# Reading an antibody interface: regulator of nucleoside diphosphate kinase

The surface covered here is a mix of greasy patches, polar edges and exposed backbone on the regulator of nucleoside diphosphate kinase from Rubripirellula obstinata. The binder is an antibody Fv, with a heavy chain (HC) and a light chain (LC).

Target sequence: MLPDIITMNSTIELIDLDRDESETLTLVYPDEASSAEGKLSILSPLGSELLGRRVGESVTLHLLQRETRKRVQKVAFQPERVGAFNL

Starting design: VH: QVQLQESGPGLVKPSETLSLTCTVSGGSVESSFWSWIRQPPGKGLEWIGYILVFVLTEYNPSLKSRVTISVDTAKNQFSLNLNSVTAADTAVYYCARINSLSENEHEIGPVVDVWGQGTPVTVSS VL: DIVMTQSPLSLPVTPGEPASMSCRSSQSLVNGDGYNLLDWYLQKPGQSPQLLIYLASKRYSGVSDRFSGSGSGTNFTLKISRVEAEDVGVYYCMQLYHLPFTFGPGTKVDIK

Here is the predicted structure of the unmutated complex.
Amino acid sequence: MLPDIITMNSTIELIDLDRDESETLTLVYPDEASSAEGKLSILSPLGSELLGRRVGESVTLHLLQRETRKRVQKVAFQPERVGAFNL
Amino acid sequence: QVQLQESGPGLVKPSETLSLTCTVSGGSVESSFWSWIRQPPGKGLEWIGYILVFVLTEYNPSLKSRVTISVDTAKNQFSLNLNSVTAADTAVYYCARINSLSENEHEIGPVVDVWGQGTPVTVSS
Amino acid sequence: DIVMTQSPLSLPVTPGEPASMSCRSSQSLVNGDGYNLLDWYLQKPGQSPQLLIYLASKRYSGVSDRFSGSGSGTNFTLKISRVEAEDVGVYYCMQLYHLPFTFGPGTKVDIK
């Protein structure tokens, strides 16, 4: 387990650096995506940039002639993913 | 190809909340910027706002205090809530896609490339 | 807010002849890469708007080559080389340079 690195099913706290607002989301495969549960698809613009990032790293999205900056504040690994055979 | 369809009540009472939903087919609601645009009877077009879920939400400052745009991934829909409506909010409401066009991996500009059919909303007692 | 104006507001046309309309913005729409972030849309009677021209001059997929856009900075022109009956409707310019995105008031094209 590498709690500082974003992997599939990581729960991530992000800070929007332009608005100073935080948001918690979980990186998932596309068929598990759920906006109500904060589950972000790996295929989404943000999801594809987050995989493999570490706590303290920032990502910048250049979309619609705009720059949107997010910083990874916390990462938690989801043990259910690793323990599928341990049930 | 992406298609958009608005749904919601055509009549809303003053001071109440206008709620509309746009159903996205032929694409994922998570993959693009989605927008609401309205047109009062016999008048021009007004941009209400856009959302890219989990990334960025922006609203027209003229409506920002009353408007919320949100996404429902499970239903592949996005929605508009406009609080405290008045007769001035009577309009046809369009949902739309804002696409970020690229050339040689370089972004060249946004366009509004897909529009719903529009849904008329009247605010009246 | 960037104010968009269009002229004329009403443009009666004869089929087979050229037509031209203009759009002005209250500030430059040129981005850091030299692109003009201005679109043209046509709203035919009873329909939703449809994209014709983007980046001031590029025709969107499936749009007739009778339509051409030109201009830069604050002054833009849309031309129709030979007007057809199906071209009737309201033409809107839209700036996508700064929020809020804003539309011009429209040029209504009608057959004489």

Residues are numbered sequentially along each chain, not by an antibody scheme. On the target, leucines such as Leu25, Leu40, Leu46, Leu61, Leu63 and Leu64 offer greasy contact, Arg66 and Lys70 carry positive charge, and Ser35, Ser41 and Gln65 offer polar groups. The heavy chain covers most of this surface, while the light chain reaches Gln65.

Nothing here was measured in a laboratory: structures and binding effects alike are computational predictions, and whether any design really binds is unknown. Each design is compared with the reference, the best design so far, which at first is the starting design.

## Heavy-chain loops CDR-H2 and CDR-H3

What does p.Leu56Gly do in CDR-H2 of HC?

Prediction: The replacement is predicted to diminish binding greatly, so the reference stays. HC Leu56 lies against target Arg66, whereas the glycine design has no reliably predicted placement to compare. A likely reason is that glycine has no side chain with which to cover the arginine.

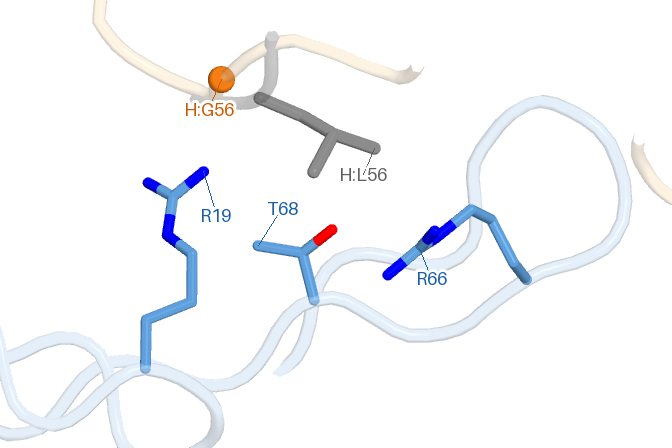
Close-up of HC p.Leu56Gly with target Arg19, Arg66 and Thr68; the old side chain is gray, the new one orange and the target's residues blue. In every panel, a dashed line is a polar contact in that particular model; some don't hold up in repeat predictions, and the text doesn't count them.

What does p.Ile108Ser do in CDR-H3 of HC?

Prediction: The predicted effect is neutral, and the reference is kept. Both HC Ile108 and its serine replacement only graze target Gln65. Elsewhere, HC Val55 loses its contact with target Leu61. With so little contact at position 108, the exchange of a greasy side chain for a small polar one probably has little to act on.

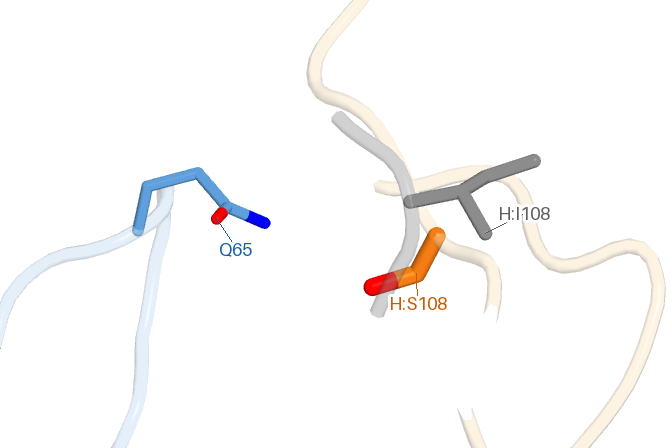
Close-up of HC p.Ile108Ser with target Gln65.

## CDR-H1 and the leucine strand

What does p.Phe33Tyr, which adds one hydroxyl group, do in CDR-H1 of HC?

Prediction: This design is predicted to bind far more weakly, and the reference is unchanged. HC Phe33 sits on target Leu63 and Leu64. The tyrosine design yields no trustworthy pose, so its contacts cannot be read. The added hydroxyl probably suits these greasy neighbors poorly.

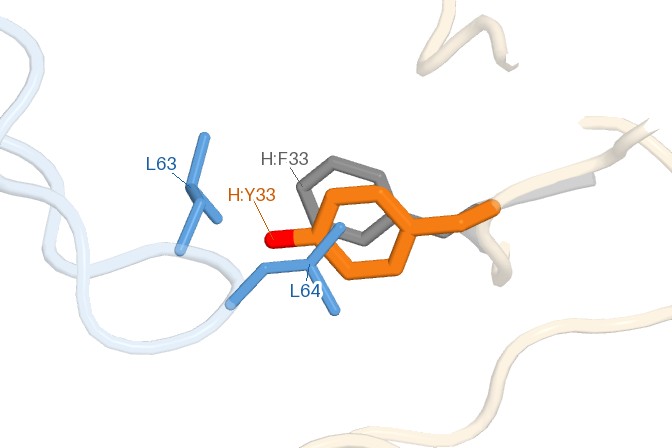
Close-up of HC p.Phe33Tyr with target Leu63 and Leu64.

What does p.Ser32His do next door, also in CDR-H1 of HC?

Prediction: The replacement is predicted to boost binding, and HC His32 is carried into the new reference. Neither the serine nor the histidine makes a lasting contact with the target, so the contacts do not explain the gain.

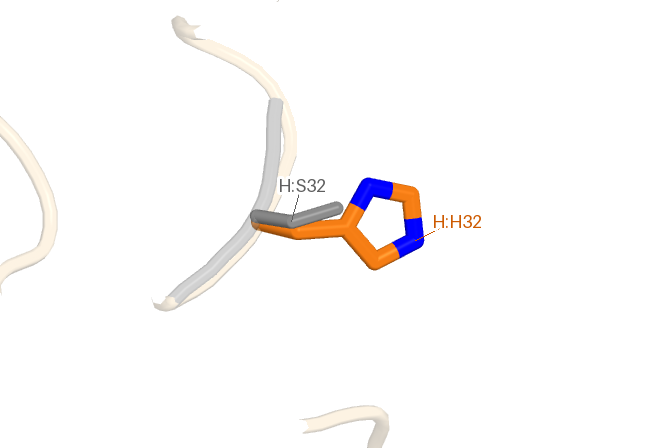
Close-up of HC p.Ser32His, with no target residue close enough to be drawn.

## CDR-H2 again, then CDR-H3 with the light chain

What does p.Val55Ile, a slightly longer greasy side chain, do in CDR-H2 of HC?

Prediction: It is predicted to destabilize the complex strongly, so the reference remains. HC Val55 nestles against target Leu46, Leu61 and Thr68, and its backbone hydrogen-bonds to Lys70. The isoleucine design has no dependable pose. Perhaps the space that fits valine is too small for the extra carbon.

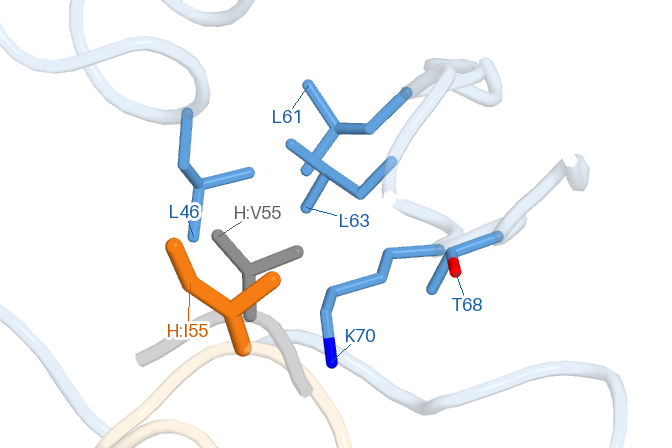
Close-up of HC p.Val55Ile with target Leu46, Leu61, Leu63, Thr68 and Lys70.

What do HC p.Pro110Leu in CDR-H3 and LC p.Leu37Lys in CDR-L1 do together?

Prediction: The predicted effect is strongly negative, and neither replacement is kept. In the reference, HC Pro110 touches target Leu64 and LC Leu37 touches target Gln65; the new design gives no confident placement for either residue. Lysine's charge may be unwelcome where a greasy side chain sat, but the pair cannot be separated.

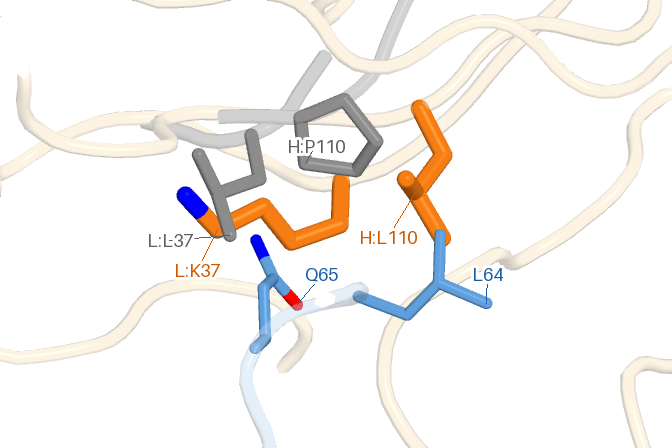
Close-up of HC p.Pro110Leu and LC p.Leu37Lys with target Leu64 and Gln65.

## CDR-H1 at the serine edge, with CDR-H3

What do p.Glu30Trp in CDR-H1 and p.Ile98Pro in CDR-H3, both in HC, do together?

Prediction: The pair is predicted to stabilize the complex, and both replacements enter the reference. HC Glu30 only brushes target Ala33, Lys39, Ser41, Ser44 and Pro45, while HC Trp30 lies firmly on Ala33, Ser34, Leu40, Ser41 and Ser44. HC Pro98 keeps the contact of Ile98 with Leu64. HC Ser100 gains a hydrogen bond to the backbone of Leu64, and HC Pro110 now meets Gln65. In exchange, HC Leu56 and Glu58 lose packing on Arg66, and HC Thr73 loses a backbone hydrogen bond to Ser35. Tryptophan's broad aromatic surface plausibly helps, though this design does not isolate it.

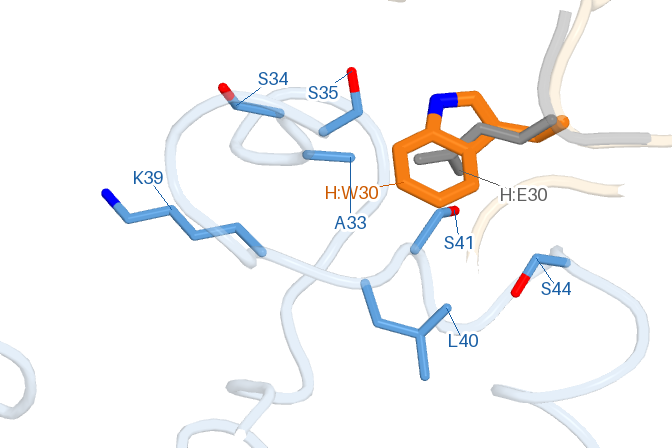
Close-up of HC p.Glu30Trp with target Ala33, Ser34, Ser35, Lys39, Leu40, Ser41 and Ser44.

What do p.Ser31His and p.Phe33Trp, both in CDR-H1 of HC, do together?

Prediction: This design is predicted to bind much more weakly, leaving the reference as it was. HC Ser31 merely grazes target Pro45, while HC Phe33 rests on Leu63 and Leu64. No firm pose emerges for the new pair. Tryptophan may be too bulky for the place phenylalanine fills, although His31 could share the blame.

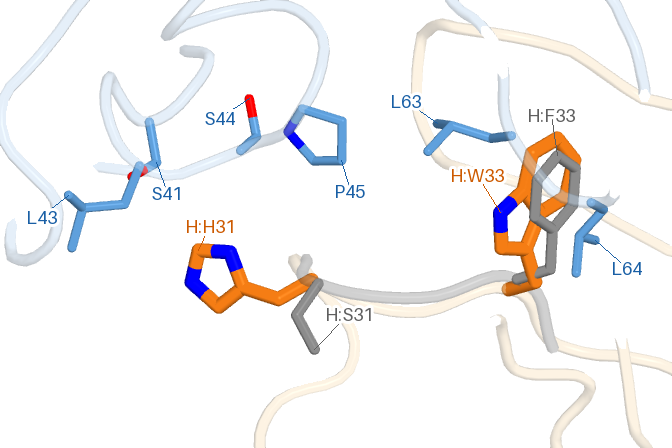
Close-up of HC p.Ser31His and p.Phe33Trp with target Ser41, Leu43, Ser44, Pro45, Leu63 and Leu64.

## CDR-H2 and CDR-H3 beside the arginines

What do p.Leu56Ile in CDR-H2 and p.Glu107Ile in CDR-H3, both in HC, do together?

Prediction: Binding is predicted to stay about the same, and the reference is retained. HC Leu56 now only skims target Arg19 and Thr68, while Ile56 packs against Arg19. HC Glu107 lightly meets His62, Leu63 and Leu64; Ile107 shifts to a faint touch on Gln65. Isoleucine is as greasy as leucine, which may explain why position 56 tolerates it.

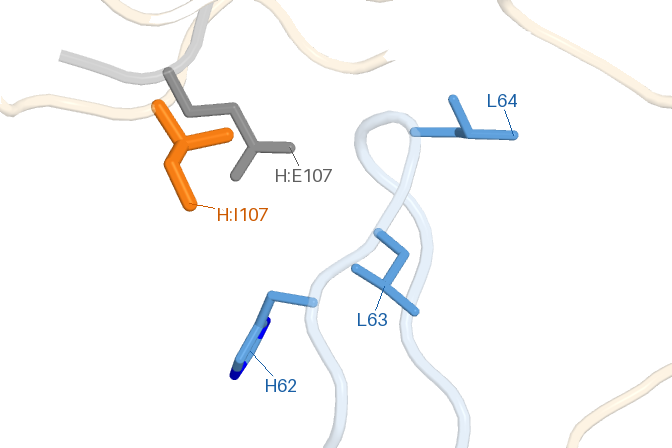
Close-up of HC p.Glu107Ile with target His62, Leu63 and Leu64.

What do p.Trp30Glu in CDR-H1 and p.Asn99Asp in CDR-H3, both in HC, do together?

Prediction: The pair is predicted to diminish binding, so HC Trp30 and Asn99 stay in the reference. The tryptophan's packing on target Ala33, Ser34, Leu40, Ser41 and Ser44 gives way to a light touch by Glu30 on Pro30, Ala33, Ser41, Ser44 and Pro45. At position 99, both side chains barely reach Leu64. HC Thr73 regains its backbone hydrogen bond to Ser35. The smaller, charged glutamate probably covers this edge less well, but Asn99Asp may contribute.

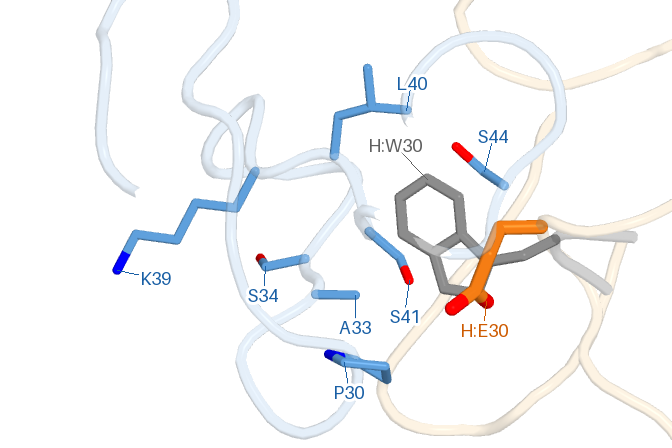
Close-up of HC p.Trp30Glu with target Pro30, Ala33, Ser34, Lys39, Leu40, Ser41 and Ser44.

## CDR-H3 and the center of CDR-H2

What does p.His106Tyr do in CDR-H3 of HC?

Prediction: No real change in binding is predicted, and the reference keeps HC His106. Neither side chain holds a lasting contact with the target, which fits the flat result.

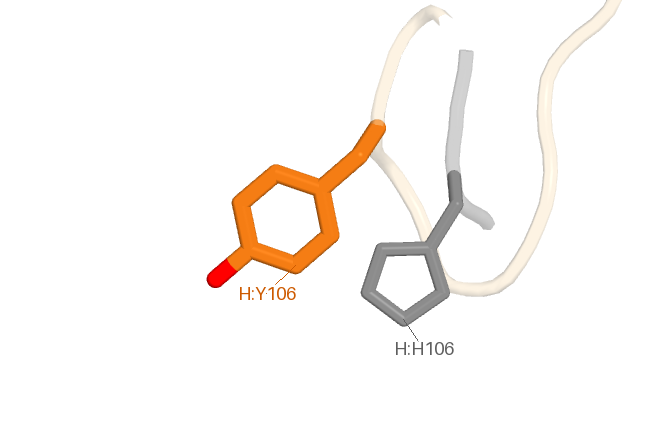
Close-up of HC p.His106Tyr, with no target residue close enough to be drawn.

What do p.Tyr50Arg and p.Phe54Leu, both in CDR-H2 of HC, do together?

Prediction: The complex is predicted to be severely destabilized, and the reference does not change. HC Tyr50 packs on target Leu64 and hydrogen-bonds to Arg66, while HC Phe54 fills a site among Leu25, Ser35, Gly38 and Leu40. The new design offers no confident pose. An arginine at position 50 would bring positive charge near Arg66, a plausible cost, yet the loss of Phe54's aromatic ring could matter as much.

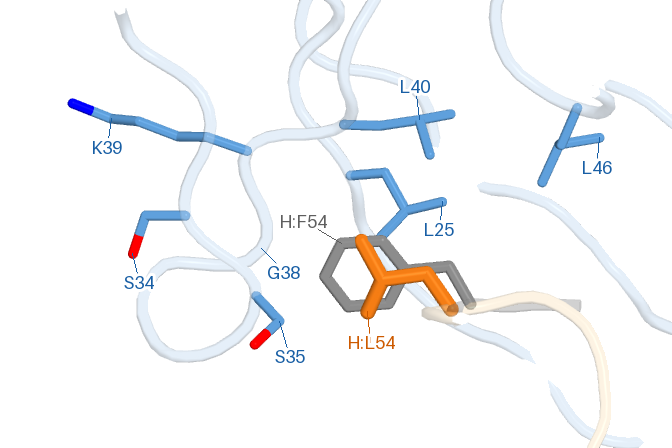
Close-up of HC p.Phe54Leu with target Leu25, Ser34, Ser35, Gly38, Lys39, Leu40 and Leu46.

## CDR-H3 and CDR-L3 near Gln65

What do HC p.Ile108Gly in CDR-H3 and LC p.Phe101Tyr in CDR-L3 do together?

Prediction: The predicted effect is positive, and both replacements join the reference. HC Ile108 has no steady contact, whereas the backbone of Gly108 hydrogen-bonds to target Gln65. LC Phe101 also has no steady contact, and Tyr101 just touches Leu64. The new hydrogen bond is a plausible contributor, but the two replacements are not tested apart.

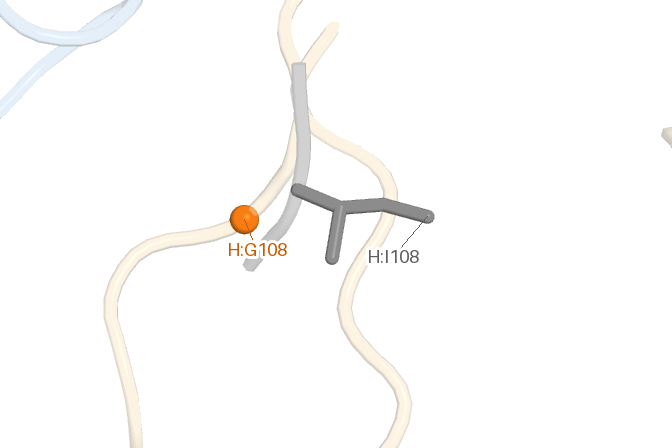
Close-up of HC p.Ile108Gly, with no target residue close enough to be drawn.

What do HC p.Pro98Thr in CDR-H3 and LC p.Tyr97Leu in CDR-L3 do together?

Prediction: This design is predicted to bind more weakly, so HC Pro98 and LC Tyr97 remain. HC Thr98 still packs on target Leu64, as Pro98 does, and neither side chain at LC position 97 makes a steady contact. The listed contacts therefore leave the loss unexplained.

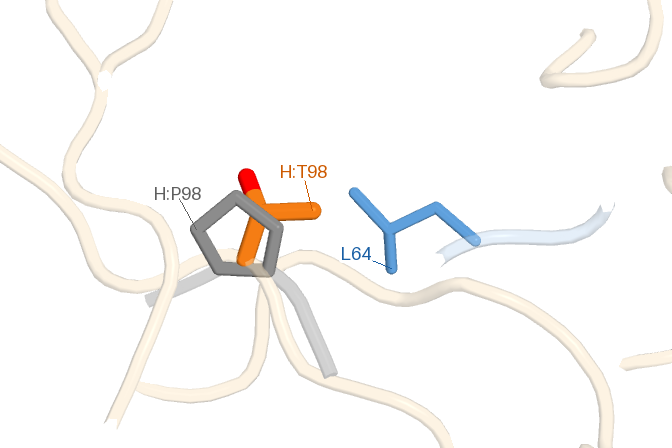
Close-up of HC p.Pro98Thr with target Leu64.

What does p.Gly108Asp do in CDR-H3 of HC?

Prediction: The predicted effect is close to zero, and the reference keeps HC Gly108. The backbone hydrogen bond to target Gln65 survives, and the aspartate side chain adds hydrogen bonds to the backbone of Leu64 and Gln65, plus packing on Gln65. The cost of drawing a charged group out of water may offset these additions.

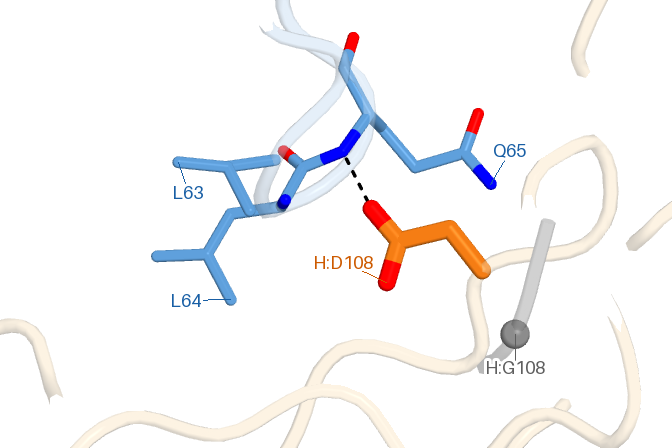
Close-up of HC p.Gly108Asp with target Leu63, Leu64 and Gln65.

## The whole interface

The best design overall is the last reference, which carries HC Trp30, His32, Pro98 and Gly108 with LC Tyr101. It is predicted to bind far more tightly than the starting design, and its modelled interface is held with moderate confidence.

Final design: VH: QVQLQESGPGLVKPSETLSLTCTVSGGSVWSHFWSWIRQPPGKGLEWIGYILVFVLTEYNPSLKSRVTISVDTAKNQFSLNLNSVTAADTAVYYCARPNSLSENEHEGGPVVDVWGQGTPVTVSS VL: DIVMTQSPLSLPVTPGEPASMSCRSSQSLVNGDGYNLLDWYLQKPGQSPQLLIYLASKRYSGVSDRFSGSGSGTNFTLKISRVEAEDVGVYYCMQLYHLPYTFGPGTKVDIK

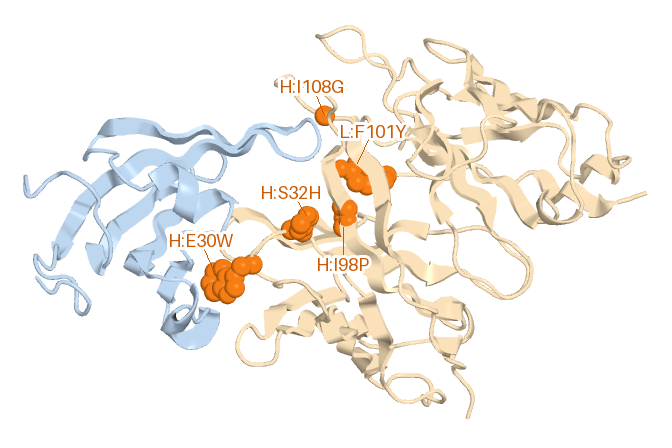
The whole final complex, with the target pale blue, the binder pale orange and the side chains that differ from the start shown as orange spheres.

## What this target wants from a binder

The predictions favor a heavy chain that meets the leucines with closely fitted greasy side chains. HC Phe33 on Leu63 and Leu64 is the clearest case: tyrosine alone is predicted to be costly, and tryptophan fares badly alongside a second replacement. HC Val55 is similarly exacting, since even isoleucine is disfavored. HC position 56 needs a greasy side chain more than an exact shape, as isoleucine appears tolerable in a paired design but glycine does not.

At the serine edge, a broad aromatic at HC position 30 looks better than glutamate, in both directions of exchange, though each time with a partner replacement. Keeping HC Tyr50 and Phe54 seems prudent, and so does keeping HC Pro110 and LC Leu37, although neither pair is separated. HC position 108 accepts serine or aspartate without a clear change, and its gain with glycine comes alongside LC Tyr101.

What to avoid, on these predictions, is added bulk or polarity at HC Phe33, added length at HC Val55, and a bare glycine at HC position 56. New positive charge near Arg66 is a reasonable further caution, not an isolated result. HC His32 is a reminder that a predicted gain can come without any visible contact.